# Reshaping a nanobody against peptide deformylase

The surface this nanobody covered on a Planctomycetota peptide deformylase was a largely hydrophobic pocket, bordered by a short strand and several acidic loops. CDR3 supplied most of the contacts, with CDR1, CDR2 and the framework at the margins. All structures and effects on binding described here were computed, not measured.

Target: MPVDPSTLAVVTYPAPILRTRSTPVEGITDEVRAVALRMIELMFASDGIGLAANQVGLPWRLFVAHVPASDDPDDPRSPESDTPTATGAPTVYINPVLSDPERDLTPMEEGCLSLPEIHGEVRRPSQITITALDLQGRRFTQRGAGLLARCWQHEVDHLEGVLILDRMTPASRLRNRARVRDLEDGAQGRPS

Starting nanobody: QVQLQESGGGLVQAGGSLKLSCTASGLLSSFYAVGWFRQIARKKREFVASISRRSGSTNYLDSVKGRFIISRDDAKNTLYLQMNSLKPEDTAVYYCAAGSYNWGPRMSAFYQYWGQGTQVTVSS

Co-folded model of the target and the binder:
């Protein structure tokens, strides 16, 4: 049965799909295109810059992202360059593969639409290459940096069933411990 | 377009207190996060504090934690920063900011709307 995009909603931790490794999309059908477009809508409605299919309950190797450009001199981001730091428009990544990560890790605080009110410091490579299919089935390869590169790594983690809960620093884990417990307890329906 | 307006800045002796206010032409509760940043001349804006719209979860710069208290009054559509035990190194222009993204409440890049700033000067 085809997925009805109108039924999709962002799922929250500890929903089991968030811990499931996604499987490749084998054909870029009208269903895949409609789901990708709906995911873009959900991402924007939920204040996100990225959203993986796992986060809408689908075990598909697909994510969407829009990392906004910024003219802020303290944090400039641009879609224009050989190593962009932003997207020019909402972008769909089908069957993405990351390669050639920069060796040094940089810290940045991340959030997740499936982990409401949880933010933590995560160390990741500051540059990386992504190879994926677009909605026309065309393969593309792009090197990116900064927030764009970080967003790609965050979203590809979702496709592996990895959450920032697994990656954040010990200090961030401690800071978020109570909120994580609340999410887990709420899903089990067991009052304290 | 949301317009933000800070007030409450001024000159204070070290050890003293100030309370900053920020009002907006649109609902602050419509943003994922609202917060305060500060800028010392010729330096990048530095995160000070933020508060989220739903849970009231707060974040603080480590050097102000325990001294500064961010709060929000949704009925008055006003964001506050209570600054206690002020030090000369707290001297800066303080900016109110509002942002719609759930990533990086400590990062200026995720705040789309900014006030004009209010000067806080702490004398020794």
């Amino acid at each position: 049965m085809p997925v009805d995009p109108s039924t999709l909603a962002v799922v929250t931790y500890p929903a089991p799909i968030l811990r499931t490794r996604s499987t490749p999309v084998e054909g870029i059908t009208d269903e895949v295109r409609a789901v990708a477009l709906r995911m873009i809508e959900l991402m924007f409605a939920s204040d996100g810059i990225g959203l993986a299919a796992n986060q809408v309950g689908l075990p598909w190797r697909l994510f969407v992202a829009h990392v906004p450009a910024s003219d802020d001199p303290d944090d400039p981001r641009s879609p224009e360059s050989d190593t962009p730091t932003a997207t020019g428009a909402p972008t769909v990544y089908i069957n993405p593969v990351l390669s050639d990560p920069e060796r040094d890790l940089t810290p940045m605080e991340e959030g997740c639409l499936s982990l409401p009110e949880i933010h933590g410091e995560v160390r990741r490579p500051s540059q990386i290459t992504i190879t994926a299919l677009d909605l026309q089935g065309r393969r593309f390869t792009q090197r990116g940096a900064g927030l764009l590169a970080r967003c790609w790594q965050h979203e590809v983690d979702h496709l592996e069933g990895v959450l920032i809960l697994d990656r954040m620093t010990p200090a961030s884990r401690l800071r978020n411990r109570a909120r994580v417990r609340d999410l887990e307890d709420g899903a089990q329906g067991r009052p304290s | 377009q949301v317009q933000l307006q800070e007030s409450g800045g001024g000159l204070v002796q070290a050890g003293g207190s100030l309370k900053l206010s920020c009002t907006a032409s649109g609902l602050l509760s419509s943003f994922y996060a609202v917060g305060w940043f500060r800028q010392i001349a010729r330096k990048k804006r530095e995160f000070v504090a933020s508060i989220s719209r739903r849970s009231g979860s707060t974040n603080y710069l480590d050097s102000v934690k325990g001294r500064f208290i961010i709060s929000r009054d949704d009925a008055k559509n006003t964001l506050y920063l209570q600054m206690n035990s002020l030090k000369p190194e707290d001297t800066a222009v303080y900016y109110c900011a509002a942002g719609s993204y759930n990533w990086g409440p400590r990062m200026s890049a995720f705040y789309q709307y900014w006030g004009q700033g209010t000067q806080v000067t702490v004398s020794s």

Residues are numbered sequentially along each chain, not by an antibody scheme.

## Y32V/S52N/S108Y

In the starting binder, Tyr32 lay against the target's His119 and hydrogen-bonded to it, Ser52 hydrogen-bonded to target Glu117, and Ser108 grazed target Asp72 and Asp74. Modelled with the target, this mutant was seemingly a weaker binder. It had no reliable placement, so no single change could be blamed.

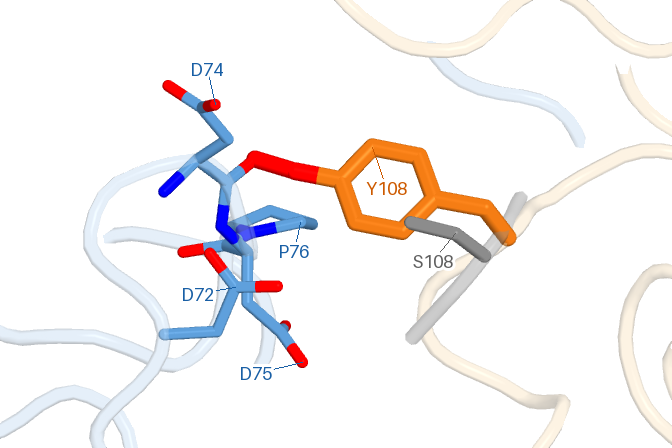
S108Y beside target Asp72, Asp74, Asp75 and Pro76, with the old side chain gray, the new one orange and target residues blue. These views use one predicted model apiece and draw its polar contacts as dashes; the discussion ignores those that don't recur across predictions.

## S57Y/Y101L/R106S

The binder's Ser57 brushed target Glu117, and Tyr101 rested on target Ile49 and Pro68. Binder Arg106 formed a salt bridge and a backbone hydrogen bond with target Glu109, but sat near the target's like-charged Arg175. Predicted affinity declined steeply. The complex was too uncertain to interpret, though shrinking two large contact residues plausibly contributed.

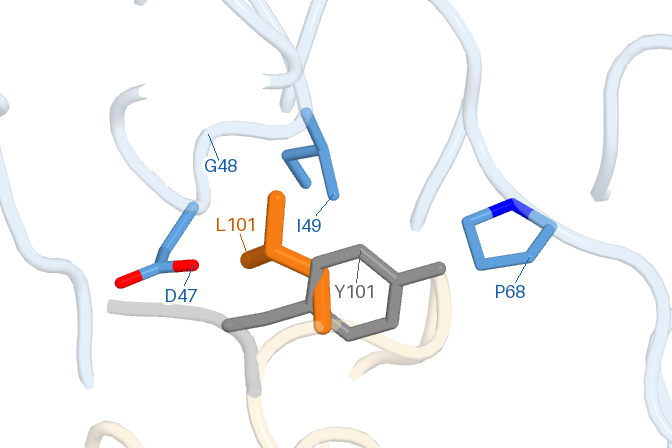
Y101L, laid onto the earlier pose, with target Asp47, Gly48, Ile49 and Pro68.

## V34T/S52F/Y101G

Binder Val34 had no persistent contact, while Ser52 engaged target Glu117 and Tyr101 covered target Ile49 and Pro68. With these changes, the modelled hold on the target loosened. No dependable pose emerged. Glycine would leave that nonpolar patch uncovered, but its effect was not isolated.

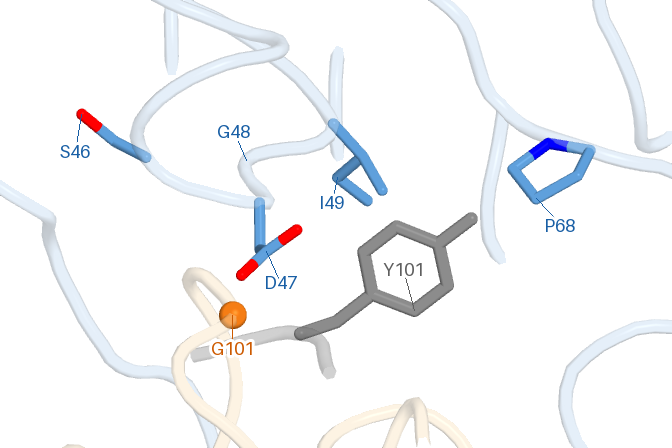
Y101G with target Ser46, Asp47, Gly48, Ile49 and Pro68.

## Y32A

This change removed the CDR1 ring that packed against and hydrogen-bonded to target His119. It seemed to leave predicted complex formation unaffected. Ala32 touched target Asp47 instead, and binder Arg54 picked up target Ala45 and Ser46, while binder Asn102 let go of target Leu113 and His119. The gains and losses may have cancelled, and the starting design stayed.

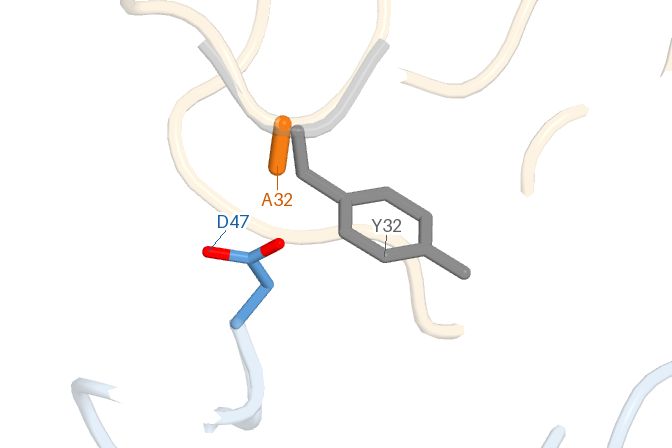
Y32A near target Asp47, with the old binder laid onto the new pose.

## S52Y/P105I/R106Y

Besides the bond from binder Ser52 to target Glu117, this mutant altered Pro105, which lay on target Glu109 and His119, and Arg106, which paired with target Glu109 close to Arg175. The combination appeared strongly beneficial to predicted binding and became the best design so far.

Tyr52 packed on target Glu117 and His119 and hydrogen-bonded to the histidine, a bond that binder Tyr32 gave up. Ile105 kept contact with His119 and added a backbone hydrogen bond to Glu109, plausibly because it has the amide hydrogen that proline lacks. Tyr106 retained the backbone bond to Glu109, lay against Glu109, His119 and Arg175, and hydrogen-bonded to Arg175. Exchanging a nearby like charge for a polar ring may have outweighed the lost salt bridge, though the credit belonged to the set.

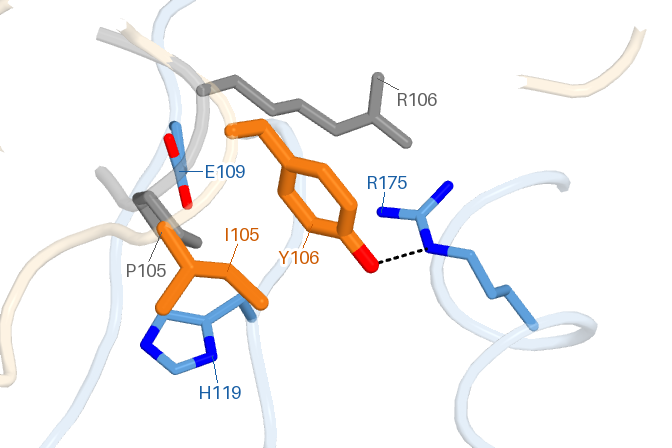
R106Y and P105I with target Glu109, His119 and Arg175.

## Y106S

Here serine replaced the binder ring spanning target Glu109, His119 and Arg175. The prediction was that the target would be held far more weakly. No trustworthy complex formed in the model. Serine keeps a hydroxyl but has little reach or surface, suggesting that a small polar group was not enough.

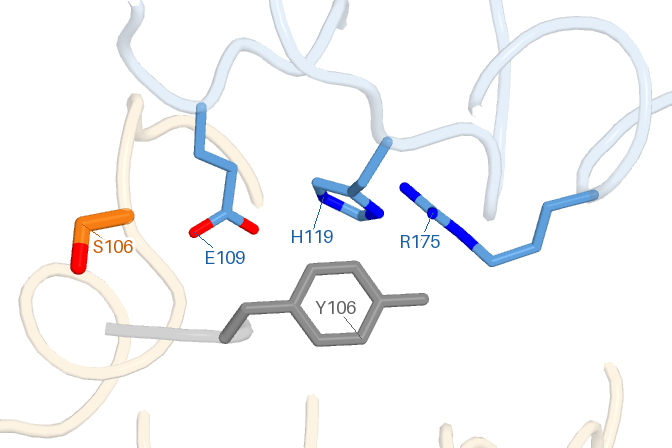
Y106S, laid onto the earlier pose, with target Glu109, His119 and Arg175.

## Y52H/I105Q/A109N

Binder Tyr52 and Ile105 both leaned on target His119, while binder Ala109 touched target Asp75 and made a backbone hydrogen bond to Arg77. In the model, this mutant was seemingly a much weaker binder. Its position was unresolved. All three replacements were more polar and may have packed poorly, but their effects could not be separated.

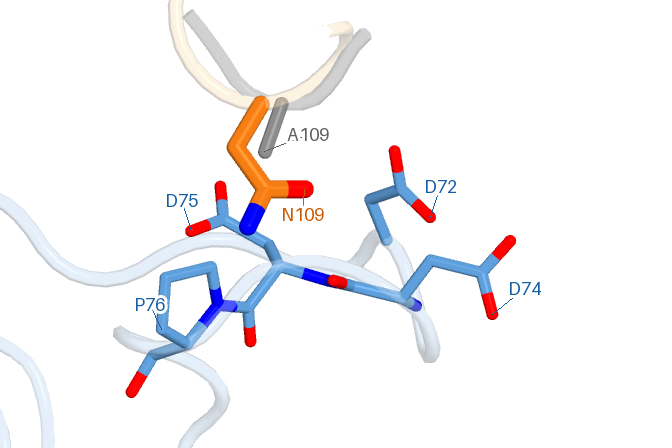
A109N, laid onto the earlier pose, with target Asp72, Asp74, Asp75 and Pro76.

## Y106I

A branched aliphatic side chain replaced the tyrosine that reached target Glu109, His119 and Arg175. Computed affinity fell sharply. Ile106 kept its packing and backbone bond with Glu109 but missed the other two, and binder Met107, Ala109 and Phe110 also shed contacts. Taken with the serine result, this suggested that neither a hydroxyl nor hydrophobicity alone could replace the long aromatic side chain.

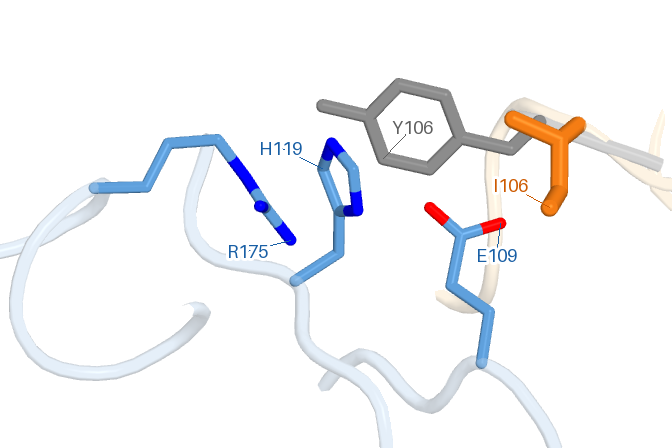
Y106I with target Glu109, His119 and Arg175.

## Y52R

Binder Tyr52 rested on target Glu117 and His119, hydrogen-bonding to the latter. With arginine there, the predicted grip loosened greatly. The model offered no credible pose. A positive charge might seem suited to Glu117, but a flexible chain probably could not reproduce the ring's fit.

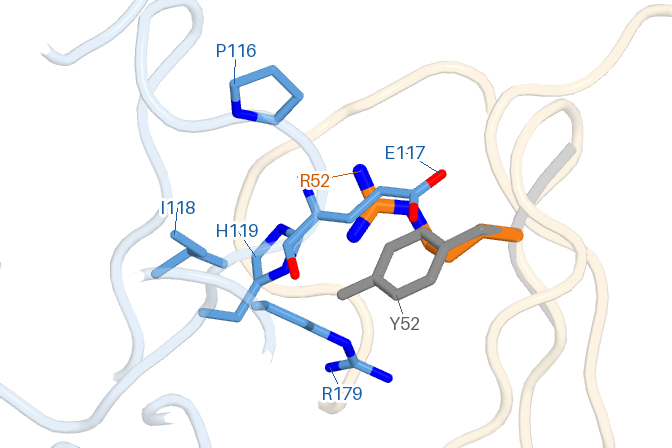
Y52R, laid onto the earlier pose, with target Pro116, Glu117, Ile118, His119 and Arg179.

## T58D

The binder's Thr58 only skimmed target Arg179. Relative to the best design so far, aspartate seemed to make no difference to modelled complex formation. Asp58 found no lasting partner, probably lying too far out for a salt bridge, and was not kept.

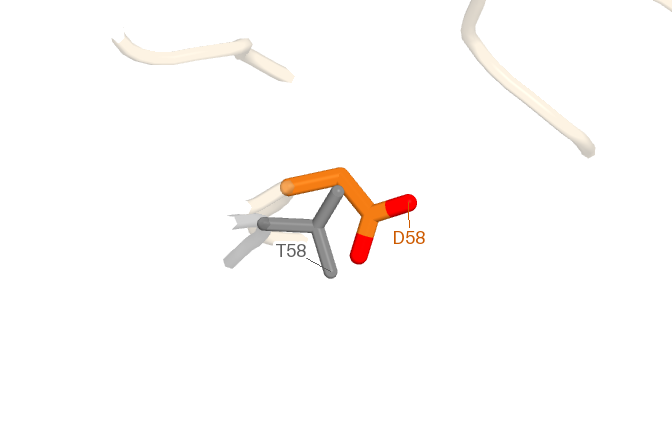
T58D, with no target residue close enough to be drawn.

## N102S

Binder Asn102 used its backbone to hydrogen-bond with target Asp47 and His119, and its side chain to pack on Leu113 and bond to that residue's backbone. The change appeared beneficial to computed binding and was carried forward. Ser102 kept the backbone bonds but left Leu113, instead nestling against Asp47 and hydrogen-bonding to its backbone. The shorter side chain may have fitted this loop more comfortably.

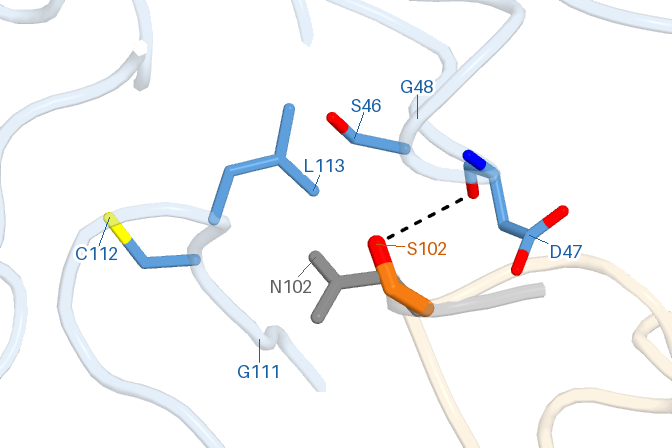
N102S with target Ser46, Asp47, Gly48, Gly111, Cys112 and Leu113.

## W103L

Binder Trp103 filled the pocket lined by target Ile49, Glu110, Leu147, Arg150, Cys151 and His154, and hydrogen-bonded to the backbones of Glu109 and Gly111. With leucine, the target was expected to be held much more weakly. The binder could not be placed with confidence. Leucine lacks both the indole's breadth and its hydrogen-bond donor, so an anchor was probably lost.

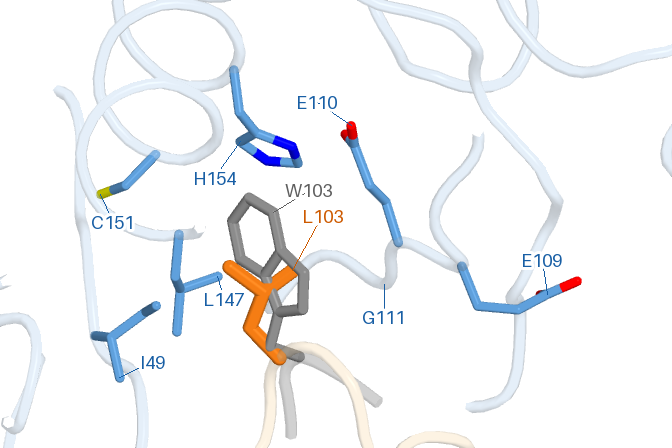
W103L with target Ile49, Glu109, Glu110, Gly111, Leu147, Cys151 and His154.

## S57E

Binder Ser57 made only glancing contact with target Glu117. The modelled mutant was seemingly a weaker binder. Glu57 held no stable contact, and although binder Arg54 gained a backbone bond to Glu117, binder Met107 lost its packing on target Met108 and Glu109. Repulsion between the glutamates was a plausible cause, though it did not explain the distant loss.

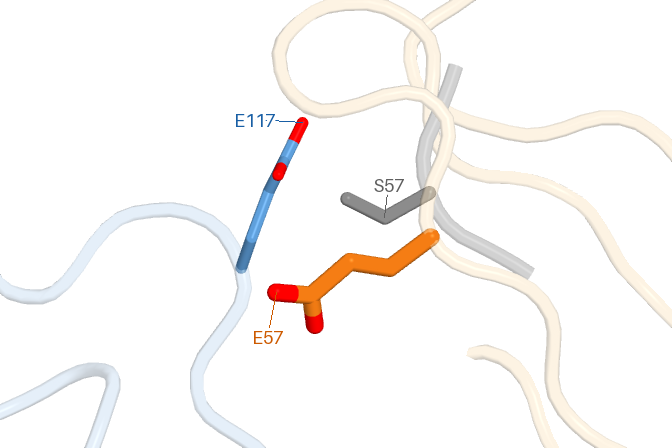
S57E with target Glu117.

## R54S/S55G/S57Y

In CDR2, Arg54 grazed target Pro116 and Glu117, Ser55 hydrogen-bonded to Glu117, and Ser57 just reached it. Predicted affinity held steady. Ser54 now bonded to Glu117, while Gly55 fell out of contact. Tyr57 packed on target Glu117 and Arg179 and hydrogen-bonded to Glu117 and Asp182, and binder Thr58 and Asn59 also engaged Arg179. Losses at position 55 and between binder Lys44 and target Asp74 may have offset these gains. The changes were not retained.

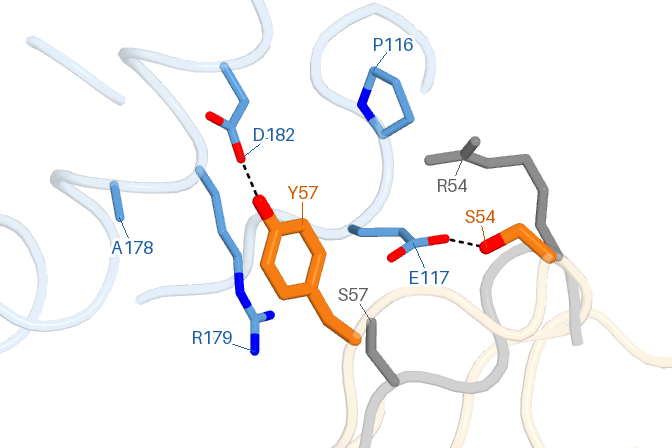
S57Y and R54S with target Pro116, Glu117, Ala178, Arg179 and Asp182.

## I105V

Binder Ile105 lay against target His119 and made a backbone hydrogen bond to Glu109. With valine, the computed hold on the target tightened, and the change was kept. Val105 made the same contacts, so these did not explain the gain.

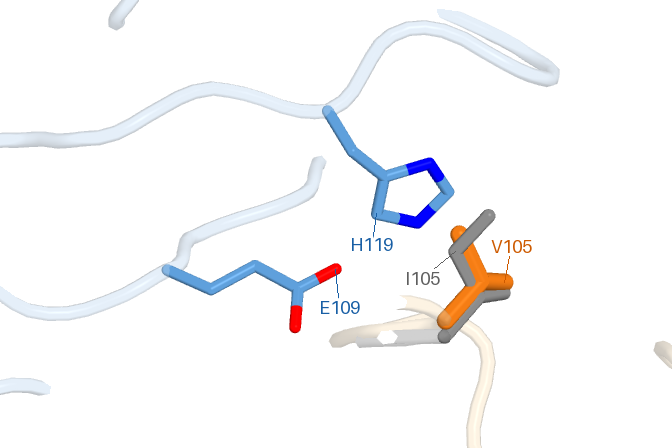
I105V with target Glu109 and His119.

## What the target wants from a binder

The best design overall carried S52Y/N102S/P105V/R106Y. It had a confidently modelled interface and was predicted to bind far better than the start.

Final nanobody: QVQLQESGGGLVQAGGSLKLSCTASGLLSSFYAVGWFRQIARKKREFVASIYRRSGSTNYLDSVKGRFIISRDDAKNTLYLQMNSLKPEDTAVYYCAAGSYSWGVYMSAFYQYWGQGTQVTVSS

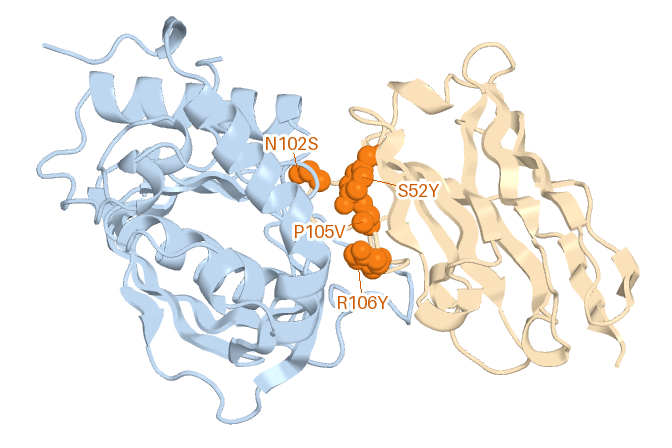
The final complex, with the target pale blue, the binder pale orange and side chains that differ from the start as orange spheres.

The predictions favored a binder anchored by Trp103 in the pocket, with Tyr101 covering target Ile49 and Pro68 and Phe110 on target Leu147. They favored tyrosines at binder positions 52 and 106, both against target His119, although the contact between Tyr106 and target Arg175 was absent from the final model. Compact residues suited the positions around the tryptophan: serine at 102 against target Asp47, and valine at 105, whose backbone joined those of 106 and 107 in bonding to target Glu109.

The models disfavored leucine at binder position 103, serine or isoleucine at 106, arginine at 52, and glutamate at 57 near target Glu117. The changes Y32A and T58D were tolerated, and extending CDR2 toward target Arg179 brought no net predicted gain.